# Mutating a nanobody against an HD domain protein

The target is an HD domain-containing protein from Chloroflexota.

Target sequence: MTILAEPLLPETTRRVGSIVLLWHDLLEDTNADLLENTPEQVRQLVQEMTFDDFDHEMRDLWQRSDLTKLFKLYDKTSQFFDAIWLRDARYAQLLQHTQQLISFVRETYGELNIVKVAQALAVPRVTAAQSG

Starting nanobody: EVQLVESGGGLVQPGGSLTLSCAASGFTVRDALMAWYRQAPGKKRELVAGIDFEDMTLYMDSVKGRFTISRDNAKNSVYLQMNSLRAEDTAVYYCATLREVGYRRLKVWGQGTLVTVSS

Predicted complex (target, then binder):
């Protein structure tokens, strides 16, 4: 489910989020900078979505805008599809971080489709002691 | 089995025009996020233009007004119309898509097509 298909979000939020997520994903592995004619809100939100690494994100995301936290939930939800490659400690960090995002987004924006999906994916991993 | 095949590159004089095509298979471009990137020799790959499934478009500033991204859903294809070409537009142009398989976002690339703008 993309942010454009979230019926509980205002249309302006869906459009801004689609642009920000598109630019974030498309710029992620390039050296392109947003040019000065890019709308200031988009430039700011793309910058707010950018962290040096996951540790930086876990520390600083909570001081970023509400929209940045909303949009970051879409990024974290996508990451769970590759989370099997994470060490147990890193998986636990991703899980806790994502569950905090789920709670924030639910409280701030309601029971969005992304909240339901993220809740279903952000579950404890069974990686050790499978008692038979 | 998603594939993107670019075509239409070539040699063109400054001020000229070229149309790049991207034929997609394994998915429907109507429902996808499609983009053109370019990479000049010795430079990093950069986003040129994008189009989403609601036909909202984004362009890098240096090509705005000169380049137009479009799609033809019947042909499952995306195009980049390039007008008023300049030497700095010389690059290998890549078609790319952001796919959502469930809630997983993935970027898939074509092989690229070379555009050379030279006198």
């Amino acid at each position: 489910m993309t942010i454009l298909a979230e019926p509980l979000l205002p249309e302006t939020t869906r459009r801004v989020g689609s642009i920000v997520l598109l630019w974030h994903d498309l710029l992620e592995d390039t050296n392109a900078d947003l040019l000065e004619n890019t709308p200031e809100q988009v430039r700011q939100l793309v910058q707010e979505m950018t962290f040096d690494d996951f540790d930086h994100e876990m520390r600083d995301l909570w001081q970023r805008s509400d929209l940045t936290k909303l949009f970051k939930l879409y990024d974290k939800t996508s990451q769970f599809f590759d989370a099997i490659w994470l060490r147990d400690a890193r998986y636990a960090q991703l899980l806790q971080h994502t569950q905090q995002l789920i709670s924030f987004v639910r409280e701030t924006y309601g029971e969005l489709n992304i909240v339901k999906v993220a809740q279903a994916l952000a579950v404890p991993r069974v990686t050790a002691a499978q008692s038979g | 089995e998603v594939q993107l095949v670019e075509s239409g590159g070539g040699l063109v004089q400054p001020g000229g025009s070229l149309t790049l095509s991207c034929a997609a298979s394994g998915f429907t471009v109507r429902d996808a996020l499609m983009a053109w990137y370019r990479q000049a020799p010795g430079k990093k790959r950069e986003l040129v233009a994008g189009i989403d499934f609601e036909d909202m478009t984004l362009y890098m500033d240096s090509v705005k007004g000169r380049f137009t991204i479009s799609r033809d859903n019947a042909k499952n294809s995306v195009y980049l119309q390039m007008n008023s070409l300049r030497a700095e537009d010389t690059a290998v142009y890549y078609c790319a898509t952001l796919r959502e398989v469930g809630y997983r976002r993935l970027k898939v690339w074509g092989q690229g097509t070379l555009v050379t703008v030279s006198s």

The target site spans helices bearing W23, D25, L26, D75, F81 and D82, a strand at A32–L34, and nearby loops. Numbering is sequential along each chain, not by antibody convention.

All structures and binding effects here are computed, not measured. Each nanobody variant is compared with the parent sequence, the best design so far.

## Y103R and R105W

Q: How do Y103R and R105W affect affinity?

A: Predicted affinity decreases sharply. In the parent's CDR3, Y103 rests against target T77, F81, I114 and V117, while R105 forms salt bridges with target D25 and D75. The variant cannot be placed reliably and is discarded. Putting charge on a hydrophobic patch or removing it from an acidic one could each be responsible.

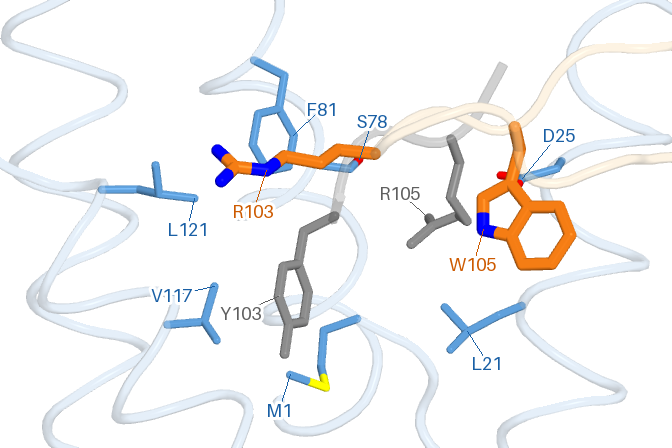
Y103R and R105W near target D25, F81 and V117, with old side chains gray, new ones orange and target residues blue. Each close-up shows one of several predicted models, with close polar atoms joined by dashes; some don't hold up in repeat predictions, and the text doesn't count them.

## D55T and L58A

Q: Could you help me understand how D55T and L58A affect recognition?

A: Predicted recognition improves. In CDR2, position 55 makes no lasting contact either way, while A58 keeps target W23 and adds L34. Binder D52 gains a hydrogen bond to target W23, though binder Y37 and R105 each lose one. The smaller alanine may let the interface resettle, but neither mutation is tested alone. Both carry forward.

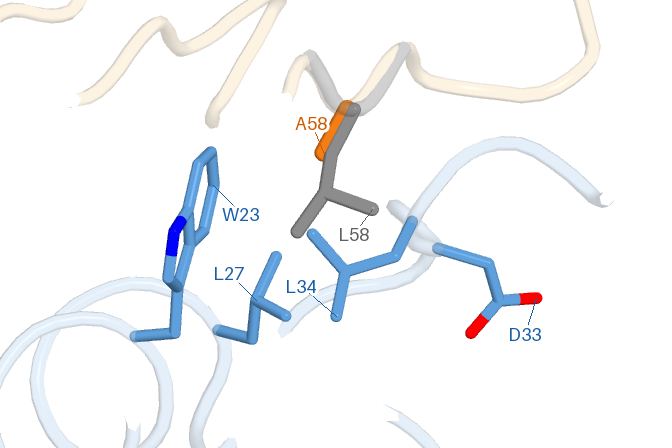
L58A near target W23 and L34, with the old binder overlaid on the new pose.

## F53G and Y103F

Q: What happens to binding if we go with F53G and Y103F?

A: Nothing really; predicted binding is roughly unchanged. CDR2 position 53 lets go of target I19. F103 keeps target V117 and trades T2, F81 and I114 for M1. New packing by binder R105 on target L21 and L22 may compensate. The parent sequence stays.

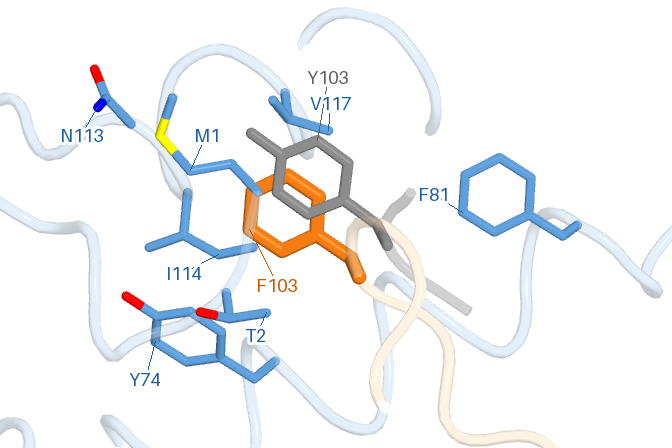
Y103F near target M1, F81 and V117.

## F53G

Q: Is binding gained or reduced with F53G alone?

A: Neither; modelled binding is about the same. Removing the ring again gives up target I19, suggesting that this contact is dispensable. The mutation is not kept.

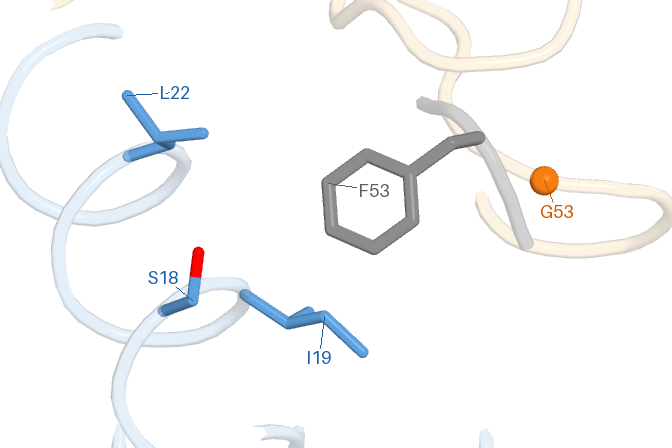
F53G near target S18, I19 and L22.

## T57K

Q: What effect does T57K have on affinity?

A: Predicted affinity increases. Both residues at this CDR2 position form a backbone-to-backbone hydrogen bond with target L35, but lysine also lies against that leucine, plausibly using its long hydrocarbon stem. K57 joins the parent sequence.

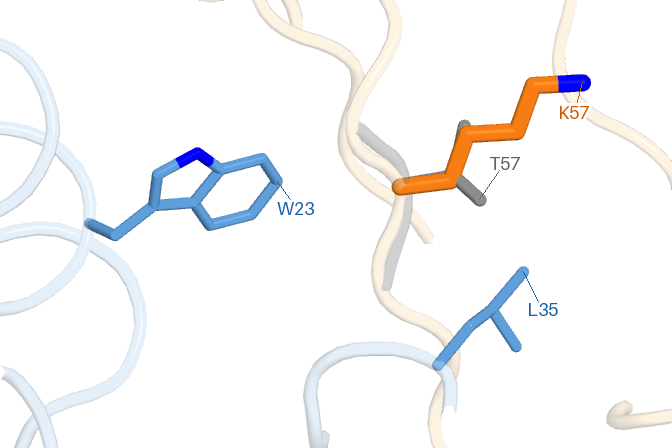
T57K near target W23 and L35.

## L33V and G50V

Q: How well does the binder recognise the target with L33V and G50V?

A: Predicted recognition suffers badly. In CDR1, V33 keeps target L22 and L26 but loses W23. In CDR2, V50 presses on target W23 and L26, which glycine only grazes. Binder A35, Y37 and L47 all lose target L26, so the added bulk may disturb neighbouring packing, although either mutation could contribute. Both are dropped.

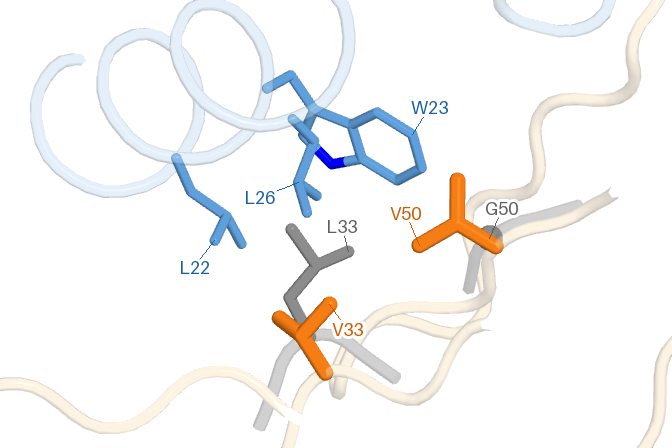
L33V and G50V near target L22, W23 and L26.

## A58P and Y103S

Q: What happens if we try A58P and Y103S?

A: Predicted binding gets much weaker, and no dependable pose emerges. In the parent, A58 touches target W23 and L34, and Y103 covers target M1, F81, I114 and V117. Proline may distort the CDR2 strand, while serine lacks a ring to cover that patch. Neither is retained.

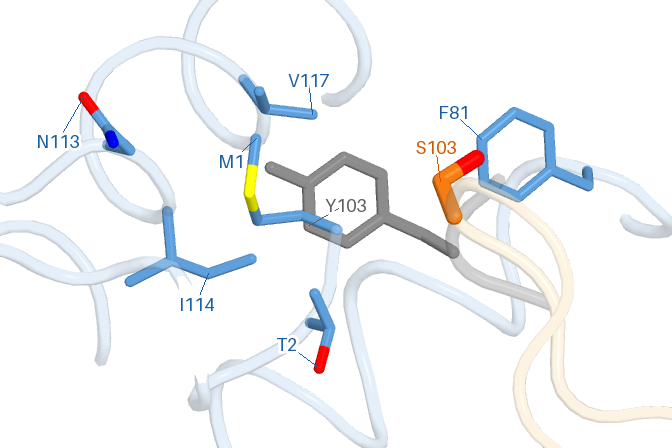
Y103S near target F81, I114 and V117.

## F53Y

Q: Does F53Y gain or lose binding?

A: Neither; computed binding is essentially unchanged. Tyrosine preserves packing against target I19 and L22 and adds a hydrogen bond to S18, which perhaps only replaces one to water. The parent keeps F53.

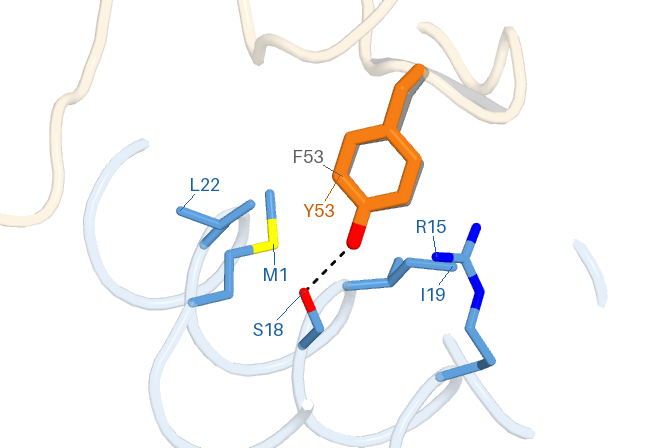
F53Y near target S18, I19 and L22.

## F53Y and K57T

Q: How does affinity respond to F53Y with K57T?

A: Predicted affinity decreases. Y53 again bonds to target S18, while T57 retains the backbone bond to target L35 but loses the packing. Since F53Y alone is neutral, the reversion is the likely cause. The parent sequence stands.

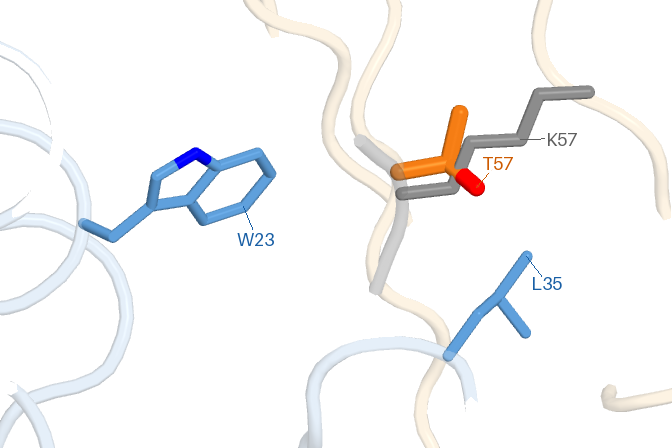
K57T near target W23 and L35.

## M56I and Y103F

Q: Can you explain what M56I and Y103F do to recognition?

A: Predicted recognition looks essentially the same. In CDR2, I56 holds target W23, T38, P39 and V42 but loses I19. F103 gives up target I114 and a hydrogen bond to target M1, and binder R104 slips off target F81. The contacts do not explain why these losses cost so little. Neither mutation is adopted.

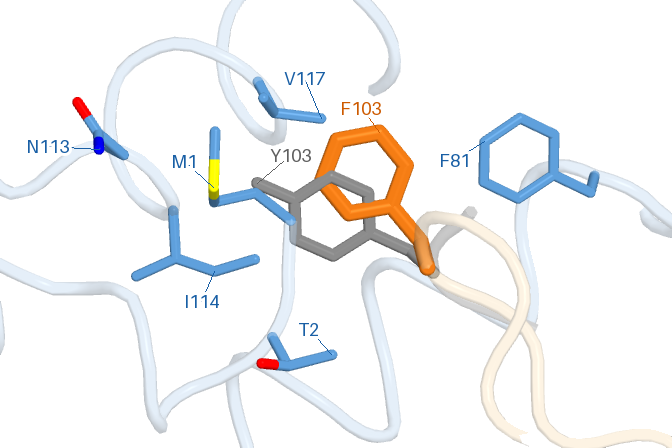
Y103F near target M1, F81 and I114.

## A58G

Q: What happens to binding with A58G?

A: It is predicted to weaken. Alanine's methyl group nestles against target W23 and L34, whereas glycine merely brushes them and may loosen the backbone. A58 stays.

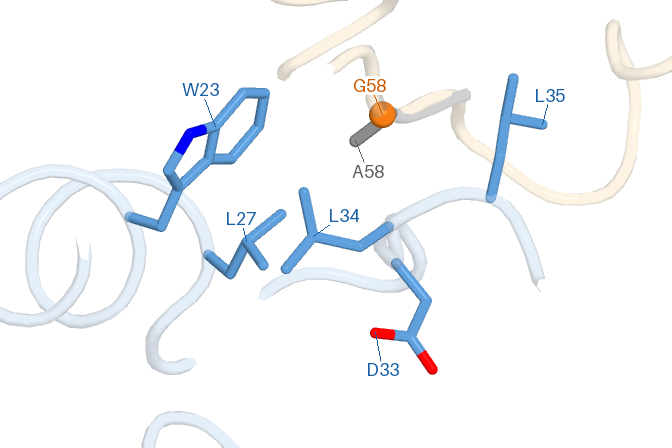
A58G near target W23, D33 and L34.

## D52N and K107M

Q: Is binding gained or reduced with D52N and K107M?

A: Gained, by prediction. In CDR2, N52 still packs against target W23 but loses aspartate's hydrogen bond. In CDR3, K107 has no persistent contact in this parent, whereas M107 reaches target L26. Binder L98 shifts from target L26 to D25, and binder E100 gains a hydrogen bond to target T2. Methionine plausibly suits the leucine better, but credit belongs to the pair, and both carry forward.

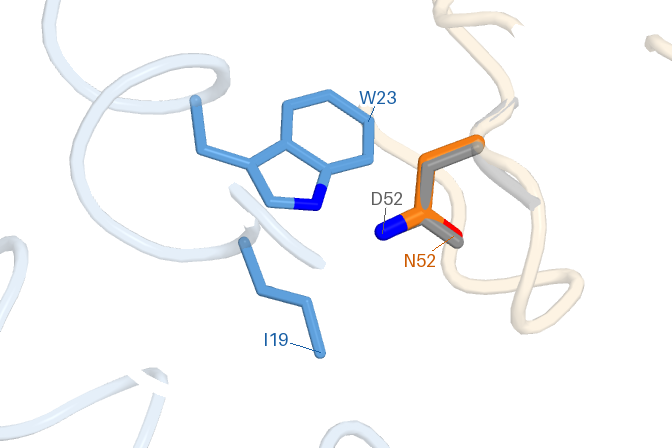
D52N near target I19 and W23.

## R104N and R105L

Q: What do R104N and R105L do to affinity?

A: Predicted affinity decreases steeply. In the parent's CDR3, R104 leans on target F81 and pairs with D82, while R105 pairs with target D25 and D75. Neutral replacements cannot form these salt bridges, which probably explains why no reliable complex emerges. Both arginines stay.

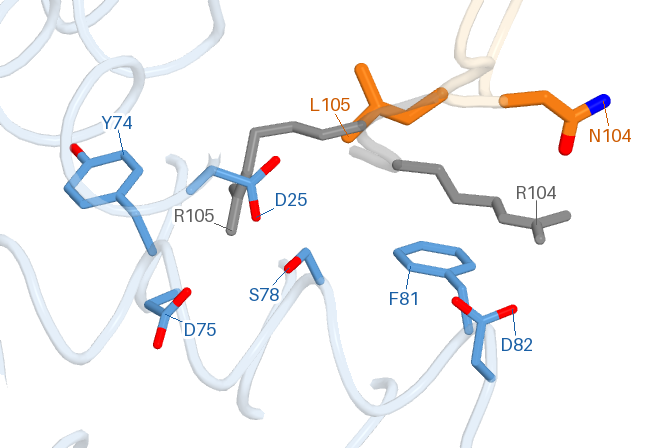
R104N and R105L near target D25, D75 and D82, with the variant overlaid on the earlier design's pose.

## M56I and Y103F, alongside N52 and M107

Q: How do M56I and Y103F affect recognition in the current parent sequence?

A: Predicted recognition suffers. As before, I56 loses target I19 and F103 loses target I114. Now F103 also swaps target T2 for M1, and binder E100 loses packing against target M1 and hydrogen bonds to T2. That disruption may explain why a previously neutral pair hurts here. It is rejected.

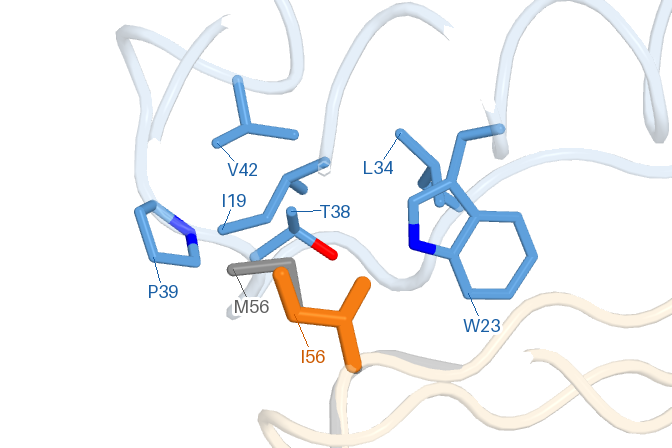
M56I near target I19, W23 and V42.

## G50S and I51Y

Q: What happens if we go with G50S and I51Y?

A: Predicted binding gets far weaker. S50 packs against target W23, where glycine skims W23 and L26; position 51 hardly reaches target W23 either way. Binder M60 loses target A32, and binder E100 loses a hydrogen bond to target T2. Either larger residue might shift CDR2. Neither is kept.

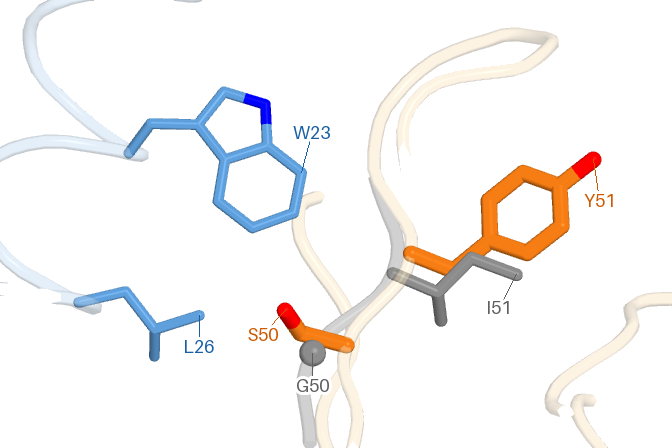
G50S and I51Y near target W23 and L26.

## What this target wants

The best design carries D52N, D55T, T57K, L58A and K107M, and is predicted to bind far better than the starting nanobody.

Final sequence: EVQLVESGGGLVQPGGSLTLSCAASGFTVRDALMAWYRQAPGKKRELVAGINFETMKAYMDSVKGRFTISRDNAKNSVYLQMNSLRAEDTAVYYCATLREVGYRRLMVWGQGTLVTVSS

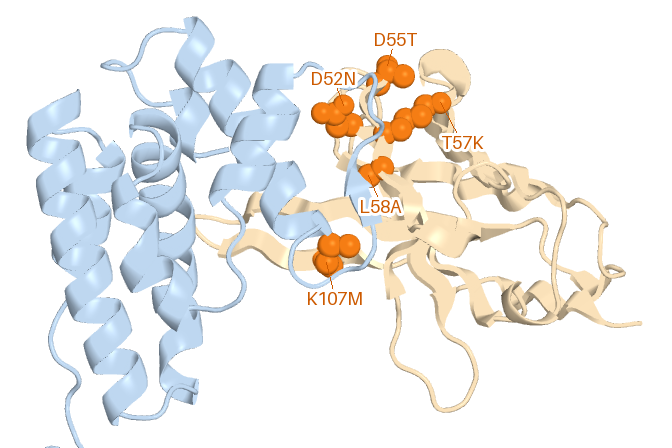
The final complex, with the target pale blue, the binder pale orange and mutated side chains as orange spheres.

In CDR3, the predictions favor arginines at 104 and 105 facing target D82, D25 and D75, and an aromatic ring at 103, preferably tyrosine, over target F81, I114 and V117. Hydrophobic M107, tested only with N52, joins binder L33, A35, Y37 and L47 around target L26.

In CDR2, they favor alanine over glycine at 58, lysine over threonine at 57 beside target L35, and retaining M56 against target W23. Position 53 tolerates both glycine and tyrosine.

The changes to avoid, each seen only in paired mutations, are added bulk at binder positions 50 and 51, valine at 33, proline at 58, a nonaromatic residue at 103, and loss of the CDR3 arginines.